Antibody Fv design against the Megamonas exodeoxyribonuclease 7 small subunit

The target was the small subunit of exodeoxyribonuclease 7 from Megamonas.

Target sequence: MGRKKLTFENAMESLEEIVQQLETGDIPLNELIDKYNEGMKLSAFCLSELSRAEQIINTEITVDKDNKIVETKLNLEGE

Starting Fv, numbered sequentially along each chain: VH: QVQLLQSGAELVRPGASVTLSCKASGYTFTDYDIHWVKQTPVRGLDWIGAFQIGLETQASNQKVKGRAILTADKSSSTAYMELRSLTSEDSAVYYCTRFNDELDTWVWGTGTTVTVSS VL: DVLMTQTPLSLPVSLGGQASISCRSSQSLLNVKGNNLLEWYLQKPGQSPKLLIYKGSNRFSGVPDRFSGSGSGTDFTLKISRVETEDLGVYYCFQDRRLPLTFGGGTKLEIK

Folding the sequences together gives this model.
């Protein structure tokens, strides 16, 4: 929420920040519900962007344990 | 280019609600947040909150205590702010604004004057 | 919240004179890229705020060079040389480093 255009990269960055905040547990209850809802909507946005990219390119995009994007080629079979 | 056109002046009674509109043009509406700012002569400029159109998520200043409901209509590229339980302290000029990352500046709406009187 | 303290509240000047306005933030406005997320606005009666300076020191397009911004971190200054009647109004500093977005209390520039 702020200055940046809504893109996959910016949404992933925001999602990572929300997950970190939820894991530390230092969030008041009223803010926790809002952060959880924001995280769910960011996740849905990111998944829809990956689904759109899957239709165009044959590349799997994953996040490693250091929260970095990893590109892996994948054979996609869809009907 | 980017323009934010706001609705006209409102005269409302205490305890009522008002809905202000902010029509956006010149960009992809769902790509950016719309922020709302209140201005009074005494207190100056105060941030009310923001709505991310594409995510349909709201952030609000704790000072408004959930009285501001932010929404948008994607088909008309219009953002809305509903203020509930109005008091005389809500009499102000309300602006919508959006950050333009190509110009590194905020684009401001035309402003809407709200007058709350009995 | 980032508190923005702006001084003075009222600033009388002579035409052709100089004005200096101070803005202090309770937290650093410097982001990880080295930019100060501090803007200066002028608002004339009946108008929306108009951008003068962004990122602490960058003059916005069309703004005369007699306006200059300086400072970093928590201390910022707007200077106006050779003040003209079109410069009258209320000046605000504004930070967009953190939510809630916050503004200074304003400085009314007026002719003595």
């Amino acid at each position: 929420m702020g200055r940046k255009k809504l893109t996959f990269e910016n949404a992933m960055e925001s999602l990572e920040e929300i997950v970190q905040q939820l894991e530390t547990g230092d969030i008041p209850l009223n803010e926790l519900i809002d952060k959880y809802n924001e995280g769910m909507k960011l996740s849905a946005f990111c998944l829809s962007e990956l689904s759109r990219a899957e239709q165009i390119i044959n590349t799997e995009i994953t996040v490693d344990k250091d929260n970095k994007i990893v590109e892996t080629k994948l054979n996609l079979e869809g009907e | 280019q980017v323009q934010l056109l706001q609705s006209g002046a409102e005269l409302v009674r205490p305890g009522a609600s008002v809905t202000l509109s902010c029509k956006a043009s010149g960009y992809t509406f769902t790509d950016y947040d719309i922020h709302w700012v209140k201005q009074t002569p005494v207190r100056g400029l105060d941030w009310i909150g923001a709505f991310q159109i594409g995510l349909e998520t709201q952030a609000s200043n704790q000072k408004v205590k959930g009285r501001a409901i932010l929404t948008a209509d994607k088909s008309s590229s219009t953002a809305y702010m509903e203020l509930r339980s109005l008091t005389s302290e809500d009499s102000a000029v309300y602006y919508c604004t959006r950050f333009n990352d190509e110009l590194d500046t905020w684009v401001w709406g035309t402003g809407t004057t709200v007058t709350v009187s009995s | 919240d980032v508190l923005m303290t702006q001084t003075p509240l009222s600033l009388p000047v002579s035409l052709g004179g100089q004005a200096s306005i101070s803005c202090r933030s309770s937290q650093s406005l410097l982001n990880v890229k080295g930019n100060n997320l501090l803007e200066w606005y002028l608002q004339k009666p009946g108008q929306s705020p108009k951008l003068l300076i962004y990122k602490g020191s960058n003059r916005f397009s069309g703004v005369p060079d007699r306006f200059s911004g300086s400072g970093s971190g928590t201390d910022f200054t707007l200077k106006i040389s050779r003040v003209e009647t079109e410069d009258l109004g209320v000046y605000y500093c504004f930070q967009d480093r953190r939510l809630p977005l916050t503004f200074g209390g304003g400085t009314k520039l007026e002719i003595k």

All structures here were modeled, so every effect on binding is a prediction and not a measurement.

Trial 1 paired heavy-chain T57→L with light-chain V32→S. T57, in CDR-H2, rested against target K41, while V32, in CDR-L1, had no lasting contact with the target. The pair was expected to help, and both mutations entered the baseline. L57 kept the K41 contact and also reached target M1 and E38, whereas S32 stayed out of the interface. Leucine's longer nonpolar side chain probably covered more of the methionine and the aliphatic stems of the charged residues, though it was not tested alone.

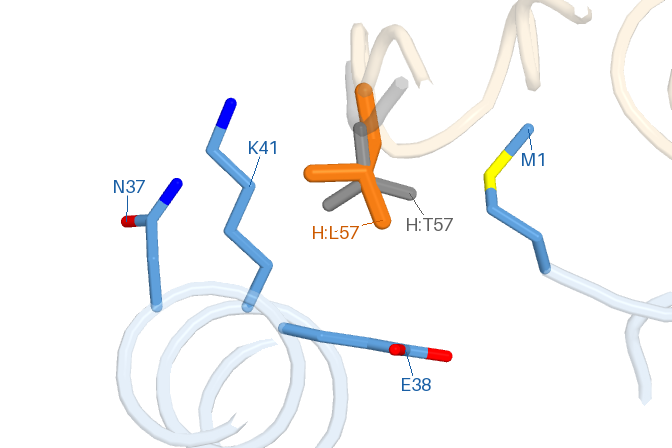
Heavy-chain T57→L is shown near target M1, E38 and K41, with the old side chain gray, the new one orange and the target's residues blue. In every panel, a dashed line is a polar contact in that particular model; the text counts only contacts that most of the models share.

Trial 2 combined heavy-chain L55→F and W106→Y. L55, in CDR-H2, lay against a hydrophobic patch formed by target L6, L42 and F45, and W106, in CDR-H3, only grazed target R3. These mutations were expected to hurt badly and were dropped. The variant could not be placed reliably on the target. A rigid ring may have fitted the patch less well than branched leucine, but the change at 106 could also have contributed.

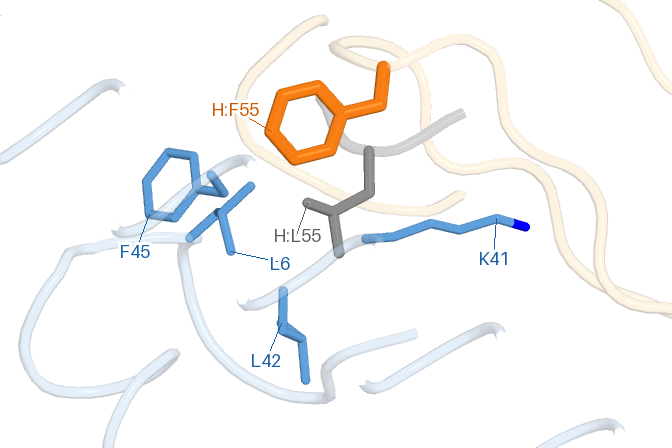
Heavy-chain L55→F is shown with target L6, K41, L42 and F45.

Trial 3 made heavy-chain L55→R alone, at the same contact with target L6, L42 and F45. A large loss was predicted, and leucine stayed. No dependable binding mode emerged. Arginine would bring a long, charged side chain onto a nonpolar surface beside the positive target K41, a likely mismatch in both shape and chemistry.

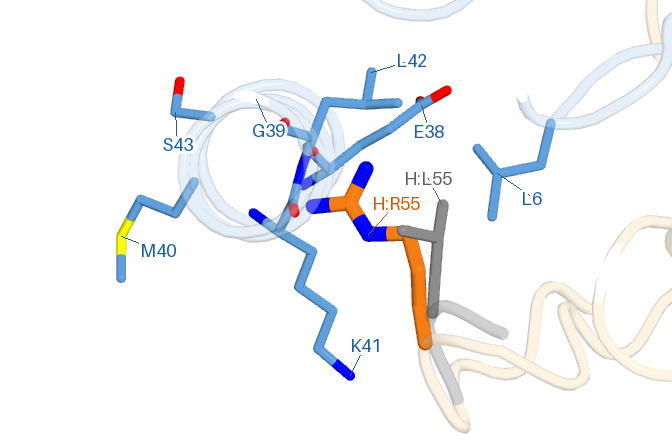
Heavy-chain L55→R, laid onto the baseline pose, is shown near target L6, E38, K41 and L42.

Trial 4 tested heavy-chain D33→S in CDR-H1. The aspartate touched target M1 and G2 and hydrogen-bonded to the G2 backbone. Serine was expected to help and was carried forward. It kept the hydrogen bond while giving up the other contacts. Since the aspartate had formed no salt bridge, a small neutral hydroxyl may have supplied the useful interaction without the cost of partly burying a charge.

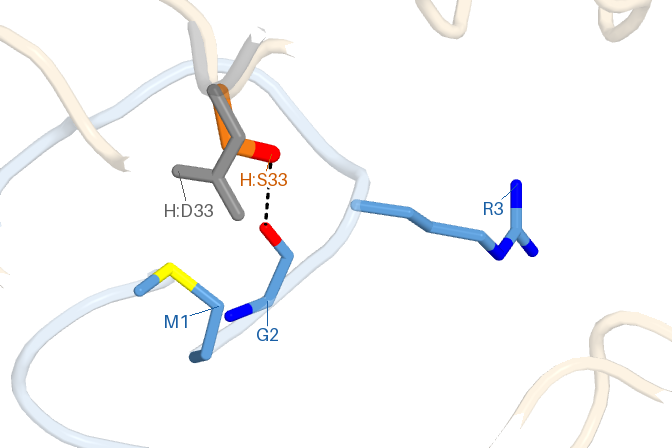
Heavy-chain D33→S is shown beside target M1, G2 and R3.

Trial 5 introduced heavy-chain S33→G, Q52→N, G54→L and F99→R. S33 held the hydrogen bond to target G2, Q52 lay against M1 and L6, G54 brushed L6, and F99 in CDR-H3 leaned on R3. The set was expected to hurt severely and was discarded. Its position on the target was too uncertain to read contacts from. Glycine could not make the serine's side-chain bond, and arginine at 99 would face another arginine, but neither explanation was isolated.

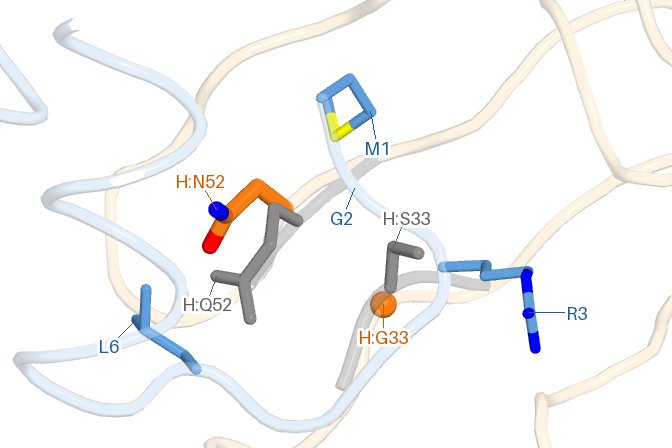
Heavy-chain Q52→N and S33→G, overlaid on the baseline pose, are shown with target M1, G2, R3 and L6.

In trial 6, heavy-chain Q52→E, L55→M and Q58→L were joined by light-chain L37→D. Q52 contacted target M1 and L6, and L55 covered the hydrophobic patch while its backbone hydrogen-bonded to target K41. Q58 and light-chain L37 only skimmed target M1 and R3, respectively. Together the mutations were expected to hurt greatly, leaving the baseline unchanged. The model gave no trustworthy arrangement. A new charge at 52 beside nonpolar residues and the loss of leucine's shape at 55 were both plausible causes.

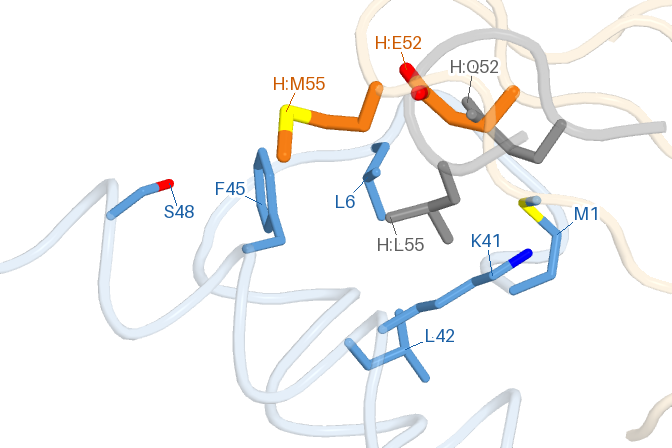
Heavy-chain L55→M and Q52→E are shown near target M1, L6, K41, L42 and F45.

Trial 7 brought together heavy-chain D31→E and S33→P with light-chain D96→G and L99→R. D31 formed a salt bridge with target K5 and a backbone hydrogen bond with L6, and S33 bonded to G2. In CDR-L3, D96 formed a salt bridge with target R3 and L99 touched M1. The combination was expected to hurt and was not kept. E31 preserved the aspartate's interactions, but P33 traded the G2 bond for contact with R3, and G96 lost the salt bridge. R99 still touched M1 but sat close to target K35. Lost polar interactions and repulsion between like charges probably shared the blame.

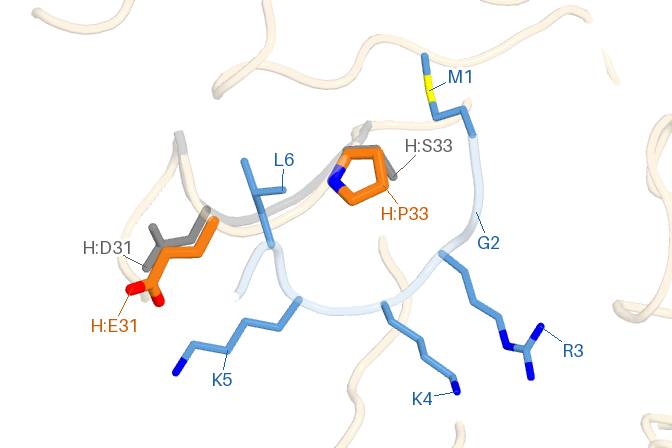
Heavy-chain D31→E and S33→P are shown along target residues M1 through L6.

Trial 8 made heavy-chain S33→E, L57→T and N100→D, plus light-chain S32→V. S33 bonded to target G2, L57 touched M1, E38 and K41, and neither N100 nor light-chain S32 engaged the target steadily. This set, too, was expected to hurt, so the baseline stood. E33 kept the G2 bond, but T57 reached only K41, and D100 and V32 made no stable contacts. Heavy-chain Q52 also lost M1 and L6, and heavy-chain A59 lost M1. The result fitted a preference for a neutral residue at 33 and leucine at 57, without separating the two.

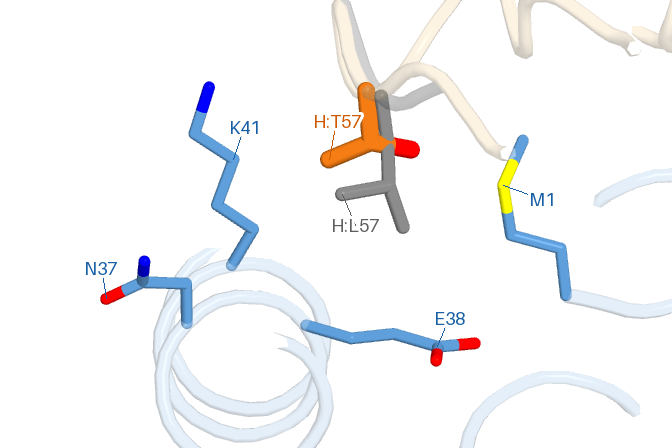
Heavy-chain L57→T is shown near target M1, E38 and K41.

Trial 9 comprised heavy-chain Y32→S, G54→L and L55→E, with light-chain L37→I. Y32 lay along target K4 and K5, G54 brushed L6, L55 sat on the hydrophobic patch, and light-chain L37 grazed R3. The mutations were expected to hurt heavily and were set aside. No convincing complex was modeled. Glutamate would be poorly suited to the patch, although removing the tyrosine ring or adding bulk at 54 might also have mattered.

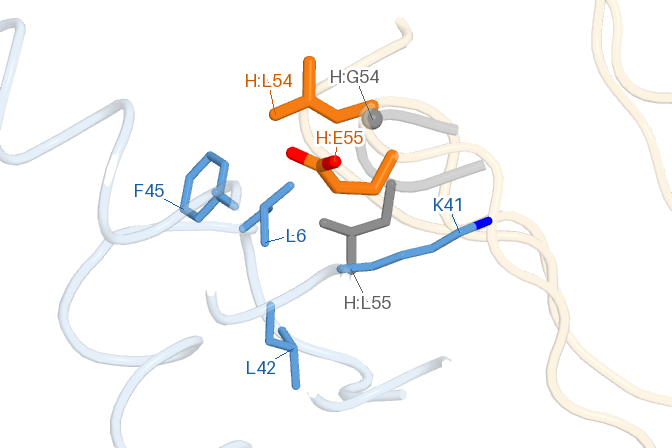
Heavy-chain L55→E and G54→L, superimposed on the baseline pose, are shown with target L6, K41, L42 and F45.

Trial 10 examined heavy-chain E56→Q, at a CDR-H2 residue whose backbone hydrogen-bonded to target K41. The mutation was expected to make little difference, and glutamate was retained. Q56 made the same bond. Because that interaction used the main chain, the side-chain charge apparently added little, even with a lysine nearby.

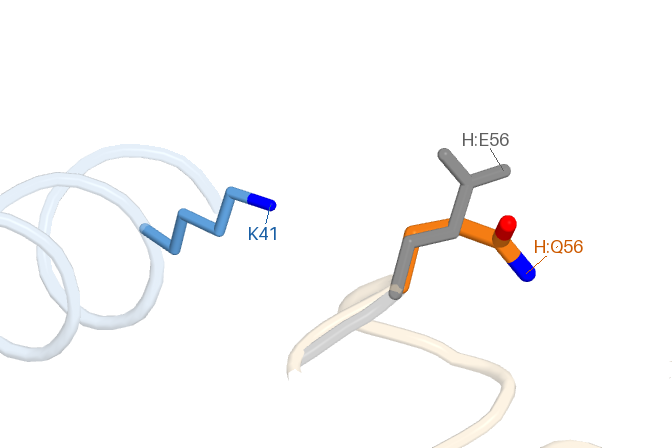
Heavy-chain E56→Q is shown beside target K41.

Trial 11 combined heavy-chain D31→P, A59→G and F99→Y with light-chain D96→Y. D31 engaged target K5 and the L6 backbone, A59 touched M1, and F99 and light-chain D96 both met R3, the latter through a salt bridge. This variant was expected to hurt substantially and went no further. Its placement was unreliable. It removed the acidic partners of both K5 and R3, and proline may have distorted the CDR-H1 backbone where it paired with L6.

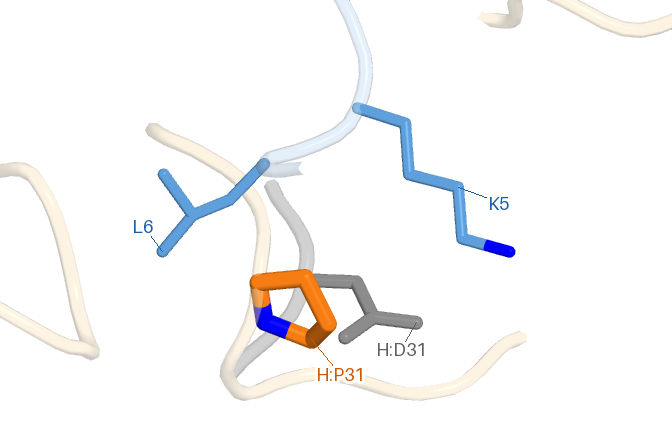
Heavy-chain D31→P, laid onto the baseline pose, is shown with target K5 and L6.

Trial 12 tested light-chain L101→Y in CDR-L3, where leucine had no persistent target contact. It was expected neither to help nor to hurt, and it was not adopted at this point. The tyrosine did reach target R3, lying against it and hydrogen-bonding to its backbone. Those new contacts did not explain the flat result.

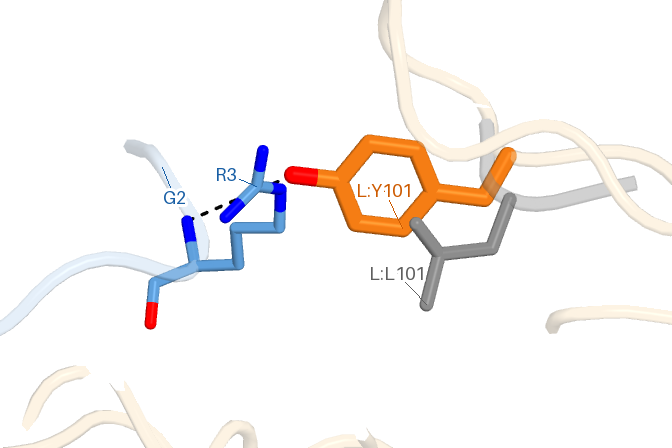
Light-chain L101→Y is shown near target G2 and R3.

Trial 13 made heavy-chain D31→S, A50→S and F99→W, along with light-chain L37→F. D31 paired with target K5 and L6, A50 skimmed M1, F99 leaned on R3, and light-chain L37 grazed R3. The mutations were expected to hurt and were left out. S31 kept the K5 contact and the L6 backbone bond but lost the salt bridge, S50 lost touch with the target, and W99 and F37 both lay against R3. Elsewhere in the heavy chain, H35 replaced S33 as the hydrogen-bond partner of G2, W106 gained contact with G2, and Q52 and L57 lost M1. The added aromatic bulk may have shifted the target's N-terminus while the K5 pairing weakened.

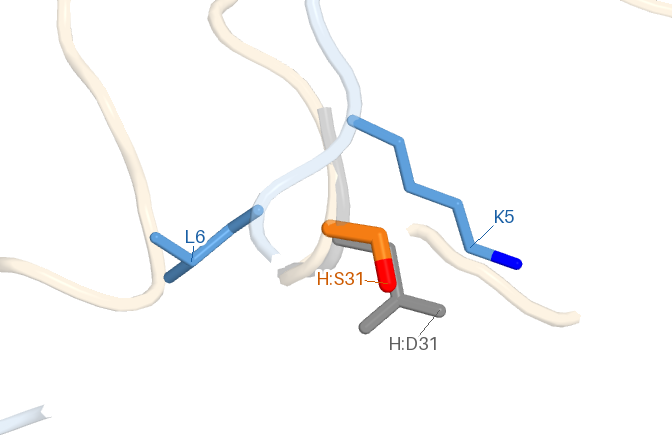
Heavy-chain D31→S is shown with target K5 and L6.

Trial 14 paired heavy-chain A59→M with light-chain L37→P. A59 touched target M1, and L37 had only slight contact with R3. No appreciable change was predicted, and the baseline was kept. M59 lightly touched M1 and G2, and P37 still grazed R3. Heavy-chain H35 gained a hydrogen bond to the G2 backbone, while heavy-chain Q52 and L57 and light-chain L99 all lost M1. The gains and losses may have roughly canceled.

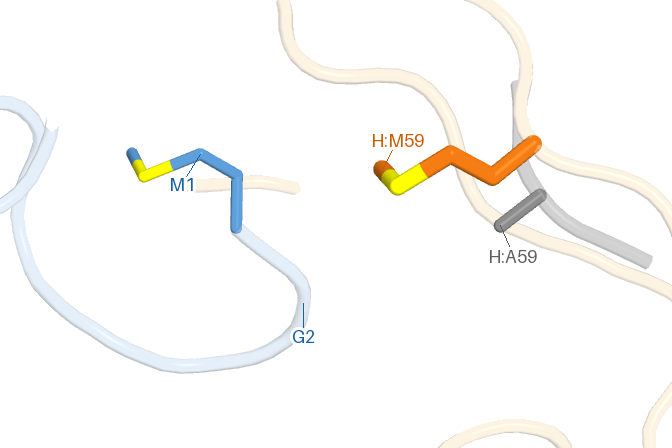
Heavy-chain A59→M is shown beside target M1 and G2.

Trial 15 tried heavy-chain L55→W alone, replacing the leucine that contacted target L6, L42 and F45 and bonded through its backbone to K41. Tryptophan was expected to hurt sharply and was rejected. The model again failed to settle on a binding mode. Hydrophobicity alone was evidently not enough. Taken with the other substitutions here, this suggested that the site favored leucine's particular size and branching.

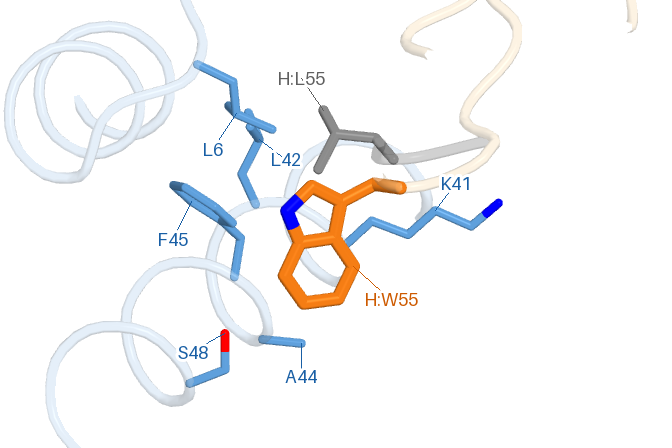
Heavy-chain L55→W is shown near target L6, K41, L42 and F45.

Trial 16 combined heavy-chain A59→M with light-chain N31→D, L37→P and L101→Y. A59 touched target M1 and L37 grazed R3, while N31 and L101 had no steady contacts. The set was expected to help, and all four mutations joined the baseline. M59 rested on G2, Y101 contacted R3 and bonded to its backbone, and P37 remained marginal. Heavy-chain D101 gained contact with K5, while heavy-chain Y32 lost K4 and heavy-chain Q52 and L57 lost M1.

Three of these mutations had been neutral in trials 12 and 14. The new one, light-chain D31, made no stable contact, though its charge might have complemented the basic R3–K5 stretch from a distance. The gain could have come from that, from the other mutations working together, or from both.

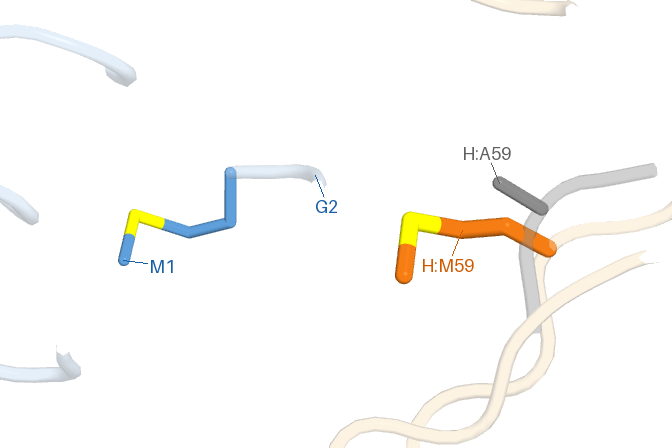
Heavy-chain A59→M is shown with target M1 and G2.

Trial 17 made heavy-chain E56→Q and N100→D. The E56 backbone bonded to target K41, and N100 had no lasting contact. The pair was expected to leave binding about the same and was not carried forward. Q56 kept the bond, and D100 stayed uninvolved. Heavy-chain M59 lost G2, heavy-chain D101 lost K5, and light-chain D96 lost a backbone bond to R3, suggesting that these particular contacts were not individually decisive.

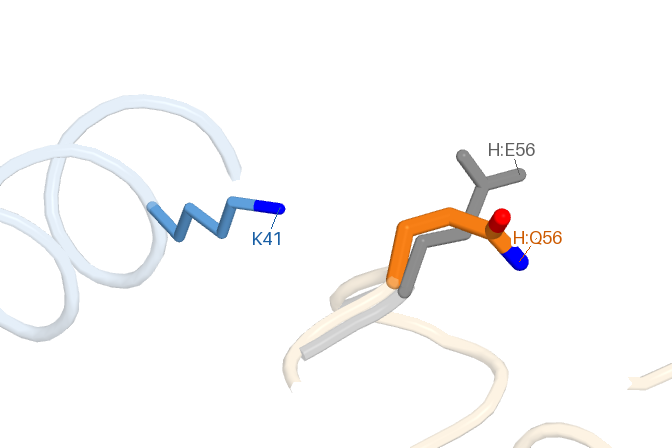
Heavy-chain E56→Q is shown next to target K41.

The best design was the baseline from trial 16, carrying heavy-chain D33→S, T57→L and A59→M and light-chain N31→D, V32→S, L37→P and L101→Y. It was predicted to be far better than the starting Fv, with moderate confidence in the modeled interface.

Final Fv: VH: QVQLLQSGAELVRPGASVTLSCKASGYTFTDYSIHWVKQTPVRGLDWIGAFQIGLELQMSNQKVKGRAILTADKSSSTAYMELRSLTSEDSAVYYCTRFNDELDTWVWGTGTTVTVSS VL: DVLMTQTPLSLPVSLGGQASISCRSSQSLLDSKGNNPLEWYLQKPGQSPKLLIYKGSNRFSGVPDRFSGSGSGTDFTLKISRVETEDLGVYYCFQDRRLPYTFGGGTKLEIK

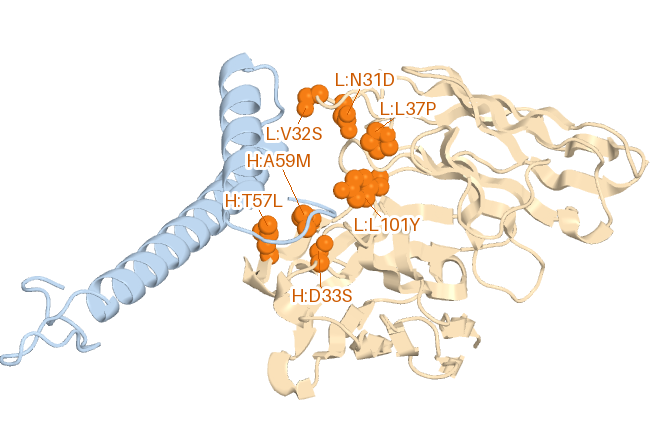
The whole final complex is shown with the target pale blue, the binder pale orange and the side chains that differ from the start as orange spheres.

The predictions favored a binder that held both the target's N-terminal loop and the neighboring helix. The clearest preference was for leucine at heavy-chain 55, against target L6, L42 and F45. Arginine and tryptophan each hurt greatly on their own, as did every combination that replaced it. Leucine was also favored at heavy-chain 57, over target E38 and K41, though it never changed alone. Heavy-chain 56 contributed through its backbone and accepted either glutamate or glutamine.

Along the loop, the models favored a small neutral hydrogen-bonding residue at heavy-chain 33 for the G2 backbone. The best design surrounded target R3 with the aromatic heavy-chain F99 and W106 and light-chain Y101, plus a salt bridge from light-chain D96. Heavy-chain D31, Y32 and D101 met K5, with D31 also pairing with the L6 backbone, although its salt bridge was absent from the final model. Contacts with M1 appeared dispensable. The predictions argued against charge or bulky rings at heavy-chain 55 and, on evidence from combined mutations only, against removing the acidic residues facing R3 and K5 or placing positive charges near R3 and K35.